Researcher: The target is a CASTOR ACT domain-containing protein from Pseudoalteromonas: MNFNLRVLPELYSIYKLKDLSNIELPKTREFFSLTVTDDEYSLISSVEIDSEYESVSRNWKCIKVDGELPFDAVGVTASLCSAVANGGVSLFAVCTHDRDFILIEENTLEQAIELLKGAGHKFDL

The starting design is a 64-residue minibinder: ELSININIEGAPDEDEVQKFLKALIEAIKKIKGASADELKKAIKDILDEYPDLSDFINLFAVDS

Here is the predicted structure of the unmutated complex.
Amino acid sequence: MNFNLRVLPELYSIYKLKDLSNIELPKTREFFSLTVTDDEYSLISSVEIDSEYESVSRNWKCIKVDGELPFDAVGVTASLCSAVANGGVSLFAVCTHDRDFILIEENTLEQAIELLKGAGHKFDL
Amino acid sequence: ELSININIEGAPDEDEVQKFLKALIEAIKKIKGASADELKKAIKDILDEYPDLSDFINLFAVDS
Repeated sequence: MNFNLRVLPELYSIYKLKDLSNIELPKTREFFSLTVTDDEYSLISSVEIDSEYESVSRNWKCIKVDGELPFDAVGVTASLCSAVANGGVSLFAVCTHDRDFILIEENTLEQAIELLKGAGHKFDL
Repeated sequence: ELSININIEGAPDEDEVQKFLKALIEAIKKIKGASADELKKAIKDILDEYPDLSDFINLFAVDS
């Protein structure tokens, strides 16, 4: 199954937060992810934060799957992730009910795009 | 264990989105360690207070 993909314009940072105080939302909000588990607060955002954090990984780009995906679409995330990972490019995937997002480090973004095109996917300008 | 993912699309009213996020974060802090049913109810109650945001916020919660 082949998808239309789009690279979002902003750079993203992945934070491991100490607490949830003073989180600010980006003004442009195509992607923002807050994940809360028993032992982690994880934030992916295009806006620099003032909150205390334990660690940060900077300079990520986000690739969005255009259009809404049926919830029962089989193997969408696995197909996208496999195309990139089999080419030796690191990624971080975020799936929501209706959307898939893949985070790629900026310095390997062009390689990831070529891997996805080689798998038959298209990128919108 | 509760895993909450928030994705915000489009350009809803920024003040309302900030109020929603603050309310959600405060609720998560208070109910961390609560039963799964208490967590689901608290999250639903907050979403119900912001009905105009429902088209712009993708919230996905899984208990384990």

Where does it sit?

Modeller: Its first strand lies along the target strand running from Phe31 to Val36. Its first helix meets target Leu20 and Leu25, and its second strand reaches target His97. All structures and binding outcomes here are computational estimates, and none has been measured.

Researcher: Does binding get worse or better with P12L and Q18R?

Modeller: Worse, the predictions say. Binder Pro12, in a loop, grazes target Arg29, and Gln18, in the first helix, rests against target Leu25. Losing proline's rigidity or putting a charge beside leucine could hurt, but the variant cannot be placed reliably enough to tell.

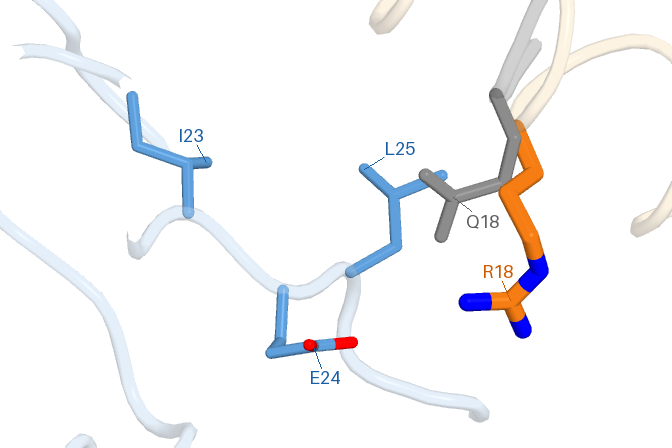
Q18R near target Ile23, Glu24 and Leu25, with the old side chain gray, the new one orange and target residues blue. Each close-up shows one of several predicted models, with close polar atoms joined by dashes; the text follows the consensus of the predictions, so the two can differ.

Researcher: Is the I6T and I8V variant tighter or looser than the start?

Modeller: Predicted to be looser. These first-strand isoleucines touch target Leu34 and Leu25, respectively. Both replacements are smaller and threonine is polar, which may weaken the hydrophobic face, though the new position on the target is uncertain.

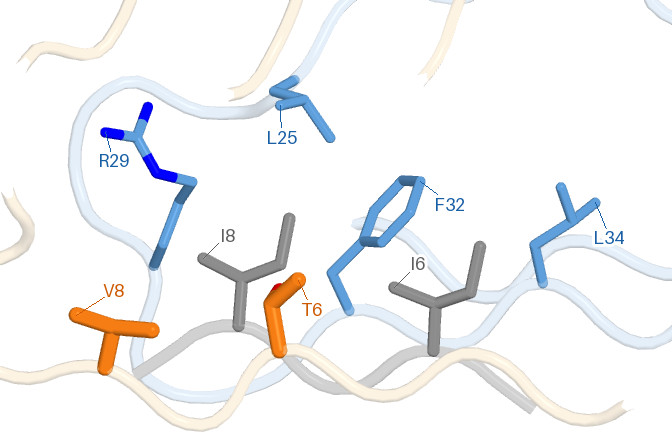
I6T and I8V laid onto the earlier pose, near target Leu25, Phe32 and Leu34.

Researcher: What do I4W and Q18I do to affinity?

Modeller: They lower it, by prediction. Binder Ile4 pairs with target Val36 through backbone hydrogen bonding, while Gln18 meets target Leu25. Tryptophan may be too bulky there, but no dependable complex emerges, and either mutation could be responsible.

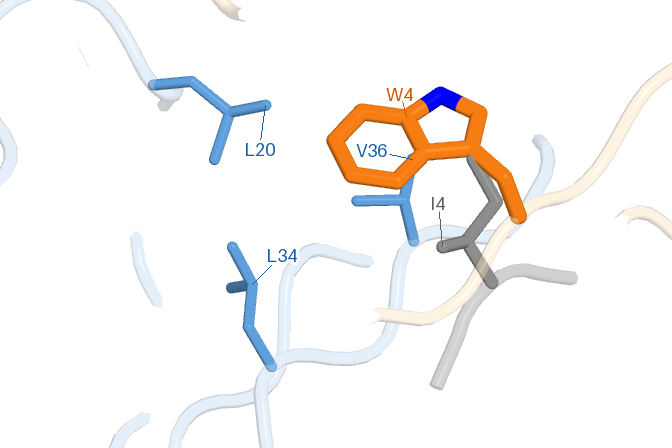
I4W near target Leu20, Leu34 and Val36.

Researcher: Do I6F and K32M make binding worse or better?

Modeller: Worse, as modelled. An aromatic ring replaces the isoleucine against target Leu34, and methionine replaces a loop lysine that skims target Asp38 and Tyr41. Crowding or the lost charge might matter, but the binding arrangement is again unresolved.

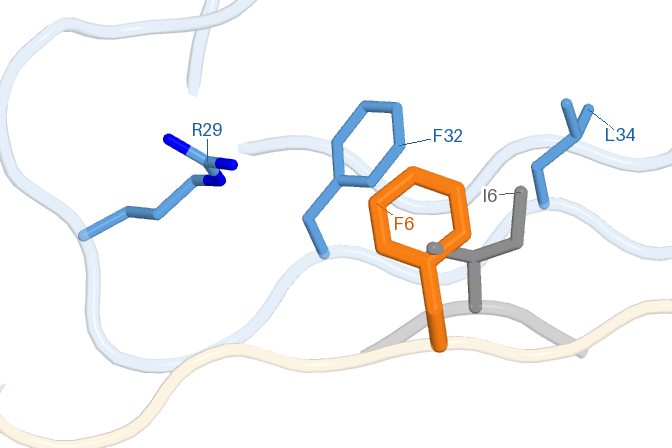
I6F near target Arg29, Phe32 and Leu34.

Researcher: Tighter or looser with L2W, N5T and E9I?

Modeller: Far tighter in the predictions, making this the best design so far. All three lie in the first strand. Binder Trp2 covers target Val36, Thr37 and Asp38, which leucine hardly reached. Thr5 hydrogen bonds to target Thr35, where asparagine bonded to Ser33. Ile9 exchanges a salt bridge to target Arg99 for nonpolar contact with Phe101. Binder Asn7 now bonds to target Ser33, and binder Gly10 pairs with the target Glu30 backbone. Threonine and isoleucine favor strands, so better strand pairing may contribute, but no single mutation can take the credit.

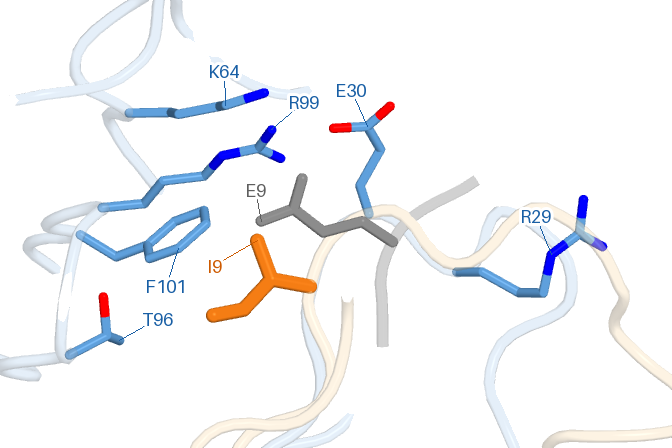
E9I near target Thr96, Arg99 and Phe101.

Researcher: With those three kept, what do I6L and I25H do to affinity?

Modeller: They lower predicted affinity sharply. Binder Leu6 retains backbone pairing with target Leu34. In the first helix, Ile25 lay against target Leu20 and Ile23, whereas histidine meets Asp19 and Leu20 and hydrogen bonds to Tyr41. The binder shifts, losing its Ile9 contact with target Phe101 and its Gly10 bond to target Glu30. The new bonding apparently cannot compensate.

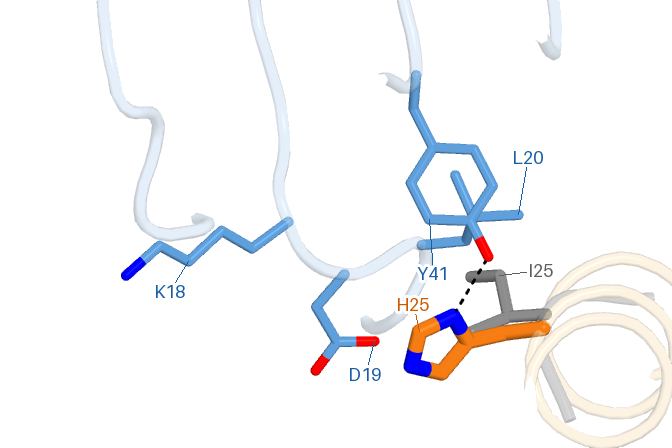
I25H near target Asp19, Leu20 and Tyr41, with the old binder laid onto the new pose.

Researcher: Is binding worse or better with D13V and L21I?

Modeller: Most likely neither, going by the predictions. Binder loop position 13 has no consistent target contact either way. In the helix, Ile21 touches target Leu25 and Phe32 just as leucine did, as suits a similar hydrophobic side chain. Neither mutation is kept.

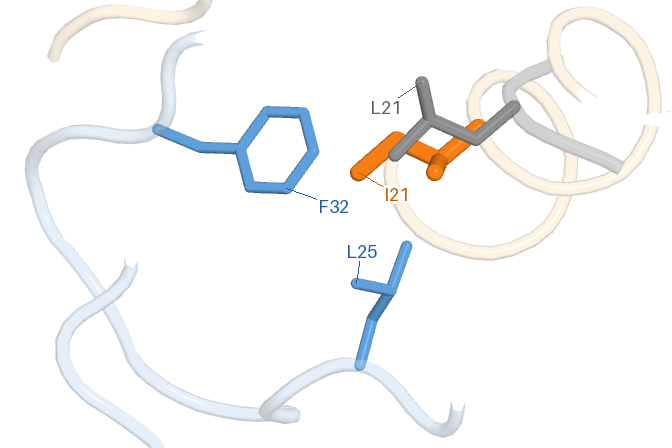
L21I beside target Leu25 and Phe32.

Researcher: Is the S3M and A11W variant tighter or looser?

Modeller: Neither; computed affinity roughly matches the best design so far, which stays. Binder Met3 lies against target Thr35 and Thr37, and Trp11 against target Thr28 and Arg29, where the smaller originals made only glancing contact. Covering these polar residues seems to add little.

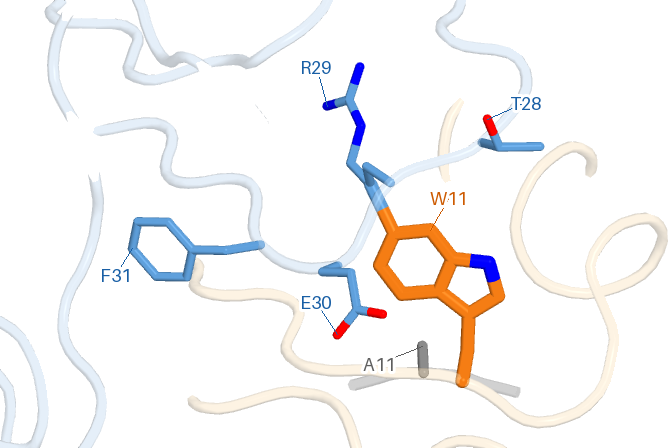
A11W near target Thr28, Arg29 and Glu30.

Researcher: What do I4T, E14Y and N58D do to affinity?

Modeller: They lower it greatly, by prediction. Binder Thr4 still pairs with target Val36 but is less hydrophobic. Tyr14, in the helix, keeps contact with target Lys27 and adds Arg29, while giving up a negative charge. Asp58, in the second strand, adds a hydrogen bond to target Thr96 but sits near the like-charged Asp98. Binder Gly10 also loses its bond to target Glu30. The causes cannot be separated here.

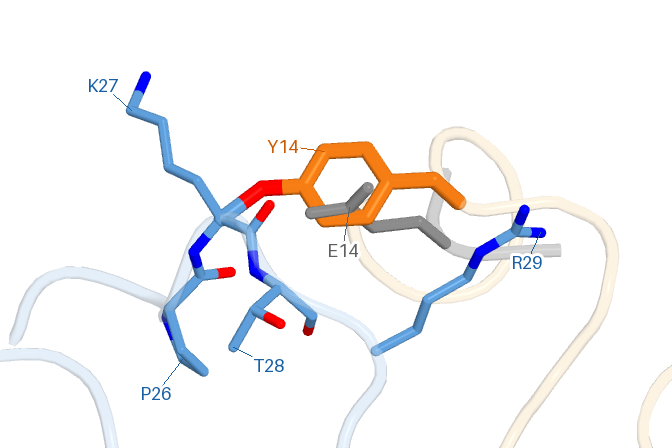
E14Y near target Lys27, Thr28 and Arg29.

Researcher: Worse or better with I4Y and I28V?

Modeller: Much worse, as modelled. Binder Tyr4 keeps the backbone pairing and adds contact with target Val36. But Ile28, in the helix, touched target Leu20, Val36 and Tyr41, and valine only brushes Val36. Binder Leu39 loses that target valine too, suggesting a disrupted hydrophobic cluster.

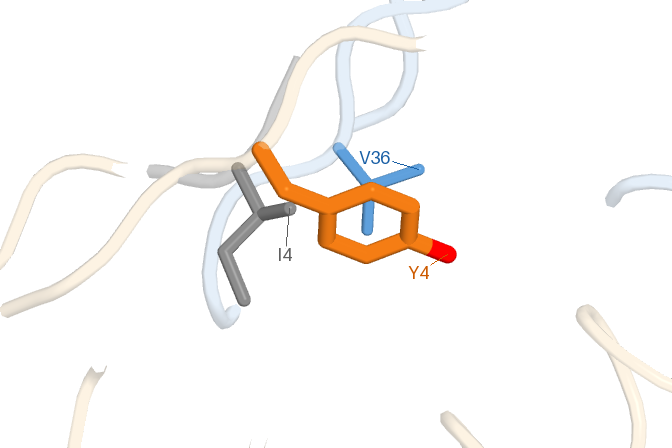
I4Y beside target Val36.

Researcher: Do I9V and E14A give a tighter or a looser binder?

Modeller: Neither; predicted affinity is about level, so they are dropped. Binder Val9 still reaches target Phe101, and Ala14 still touches target Lys27. Binder Asp15 forms a salt bridge with that lysine, perhaps covering for the missing glutamate.

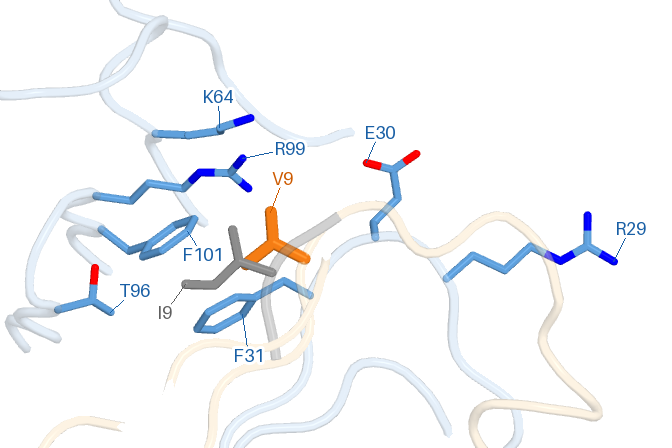
I9V near target Thr96, Arg99 and Phe101.

Researcher: What do I8V and L21S do to affinity?

Modeller: Nothing meaningful in the predictions, and the best design so far stands. Binder Val8 preserves isoleucine's backbone pairing and contact with target Phe32. Ser21 keeps target Leu25 but loses Phe32, which binder Val17 now touches, possibly filling in.

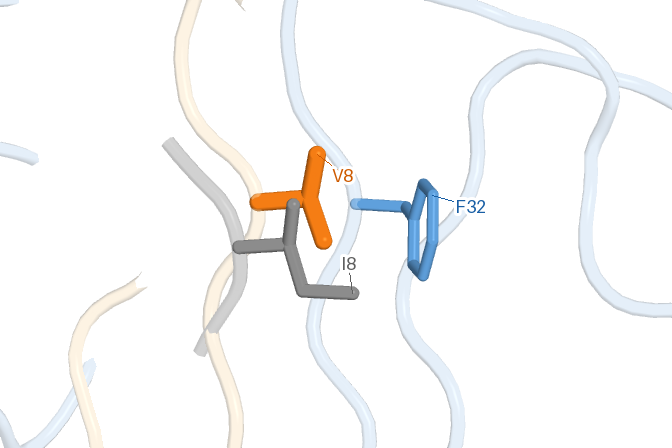
I8V beside target Phe32.

Researcher: Does binding get worse or better with L21Q, L24E and I28V?

Modeller: It is expected to get far worse, and the variant has no trustworthy placement. These helix residues faced target Leu25 and Phe32, Leu34 (only lightly), and the Leu20, Val36 and Tyr41 patch, respectively. Serine was tolerated at 21, so the charge at 24 or the shortening at 28 looks more suspect.

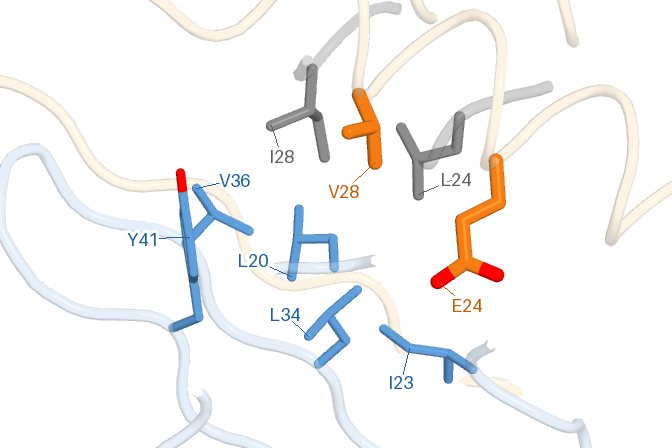
L24E and I28V near target Leu20, Leu34, Val36 and Tyr41.

Researcher: Tighter or looser with I9L and S54K?

Modeller: Neither, as computed, so these are also dropped. Binder Leu9 holds target Phe101 and adds Glu30, Phe31 and Lys64, while position 54, in the third helix, has no lasting contact. Losses may offset the gains: binder Gly10 releases target Glu30, and binder Ile28 leaves target Leu20 and Tyr41.

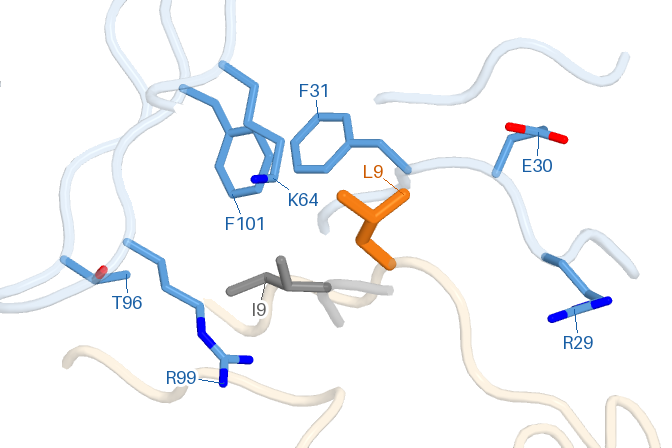
I9L near target Glu30, Phe31, Lys64 and Phe101.

Researcher: What do A11N and F60Q do to affinity?

Modeller: They raise predicted affinity, giving a new best design so far. Where binder Ala11 just grazed target Arg29, asparagine hydrogen bonds to target Glu30, including its backbone. Binder Phe60 had no stable contact at this stage, whereas glutamine bonds to the target Cys95 backbone and touches Thr96. Amides can both donate and accept hydrogen bonds, which plausibly suits these polar edges, though either mutation might supply the gain.

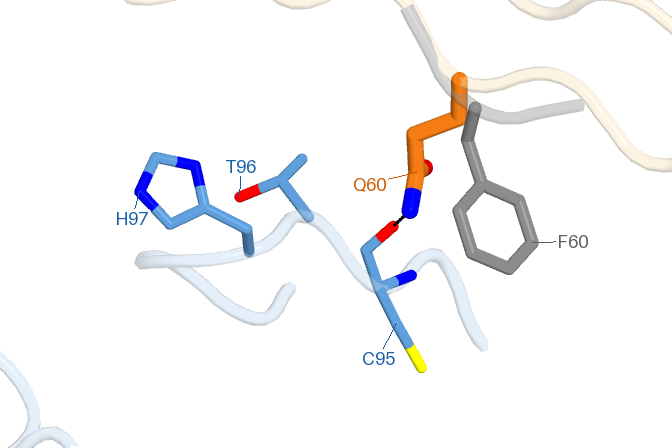
F60Q near target Cys95, Thr96 and His97.

Researcher: Building on that, is binding worse or better with I6S and I9L?

Modeller: Far worse by prediction, with no reliable complex. Binder Ile6 paired with target Leu34, and Ile9 touched target Arg99 and Phe101. Since leucine at 9 was tolerated earlier, the likelier cause is small, polar serine at 6, mid-strand.

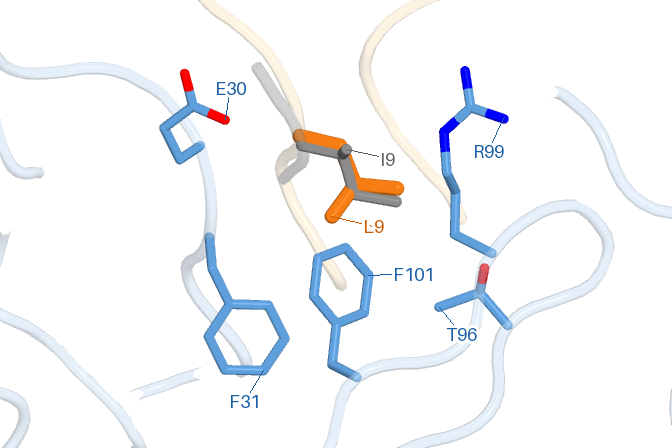
I9L near target Thr96, Arg99 and Phe101.

Researcher: Is the E1G and N58D variant tighter or looser?

Modeller: Tighter, as modelled, and it becomes the best design so far. Glycine removes a binder glutamate that hovered near target Asp38, possibly easing repulsion. Asp58 keeps asparagine's contact with target Thr96 and adds a hydrogen bond to the His97 backbone. Binder Ile9 also gains target Thr96. N58D appeared in a much poorer design earlier, so its companion mutations or the background evidently matter.

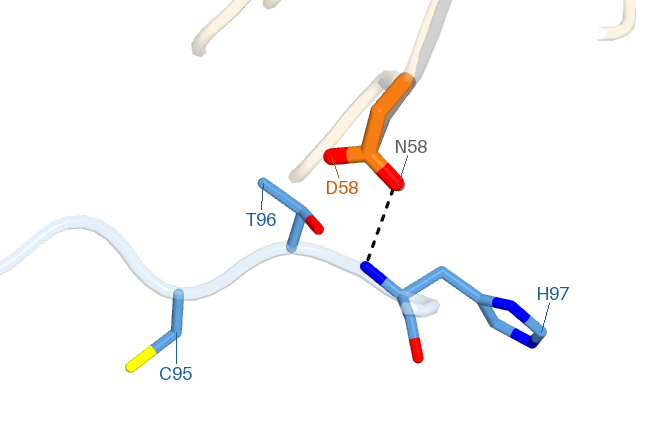
N58D near target Cys95, Thr96 and His97.

Researcher: With both kept, what do E14L and V17M do to affinity?

Modeller: They lower it, the predictions say. Binder Leu14 and Met17 both reach target Leu25, whereas Val17 only skimmed target Thr28. But Glu14's hydrogen bond to the target Thr28 backbone disappears, as do the bonds from binder Asn11 to target Glu30 and binder Gln18 to target Pro26. The nonpolar contact seems a poor exchange for that network.

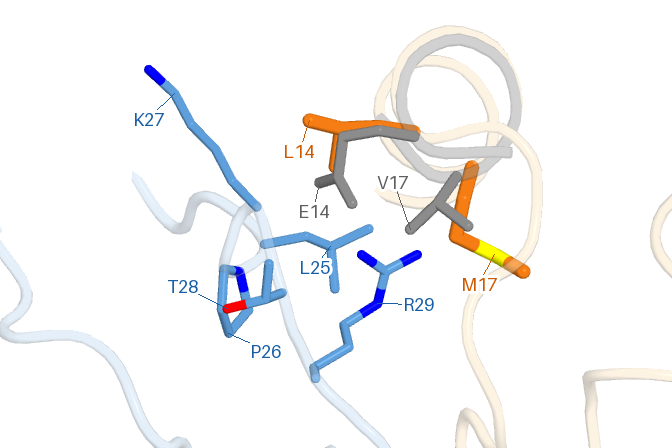
E14L and V17M near target Leu25, Lys27 and Thr28.

Researcher: Worse or better with I4T and V17M?

Modeller: Worse, by prediction. Binder Thr4 retains backbone pairing with target Val36, and Met17 finds no consistent partner in place of valine's faint contact with target Thr28. The contacts do not explain the drop, though each mutation has appeared in another poorer design.

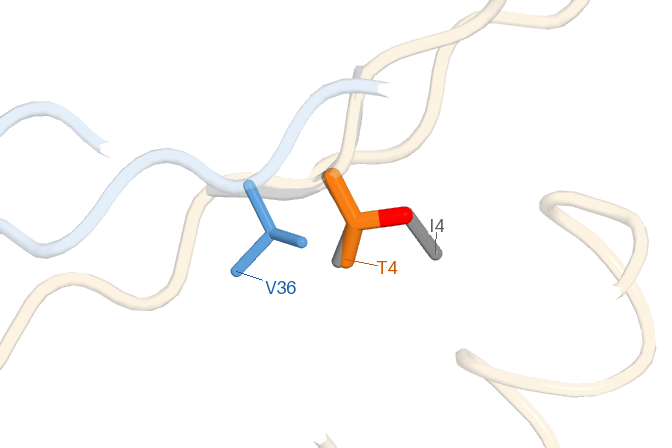
I4T beside target Val36.

Researcher: Which design is best overall?

Modeller: The one carrying E1G, L2W, N5T, E9I, A11N, N58D and F60Q. It is predicted to bind far better than the start, with a confidently modelled interface.

Its sequence is: GWSITINIIGNPDEDEVQKFLKALIEAIKKIKGASADELKKAIKDILDEYPDLSDFIDLQAVDS

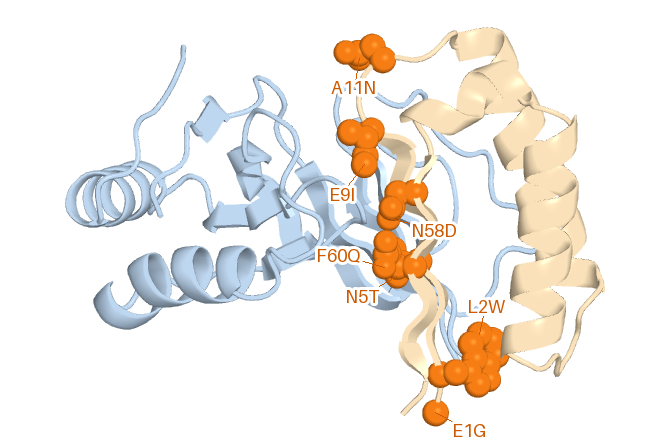
The whole final complex, with the target pale blue, the binder pale orange and side chains that differ from the start as orange spheres.

Researcher: What does this target want from a binder?

Modeller: The predictions favor a paired strand, with binder positions 4, 6, 8 and 10 bonding to the backbones of target Val36, Leu34, Phe32 and Glu30. Isoleucine is the safest choice at 4 and 6, since every design replacing either fared worse, though always with other mutations. The favored strand also has Trp2 over target Val36 to Asp38, Thr5 and Asn7 bonding to target Thr35 and Ser33, and isoleucine, valine or leucine at 9 against target Phe101. Valine is tolerated at 8.

On the helix, they favor Ile25 and Ile28 against the hydrophobic patch around target Leu20, while position 21 is more forgiving. Polar side chains suit the edges: binder Asn11, Glu14 and Gln18 along target Pro26 to Glu30, and binder Asp58 and Gln60 beside target Thr96.

The predictions argue against shrinking binder Ile28, putting polar residues at 24 or 25, placing an acid near target Asp38, or trading the loop's hydrogen bonds for bulk. Because the mutations came in groups, each of these preferences remains an inference.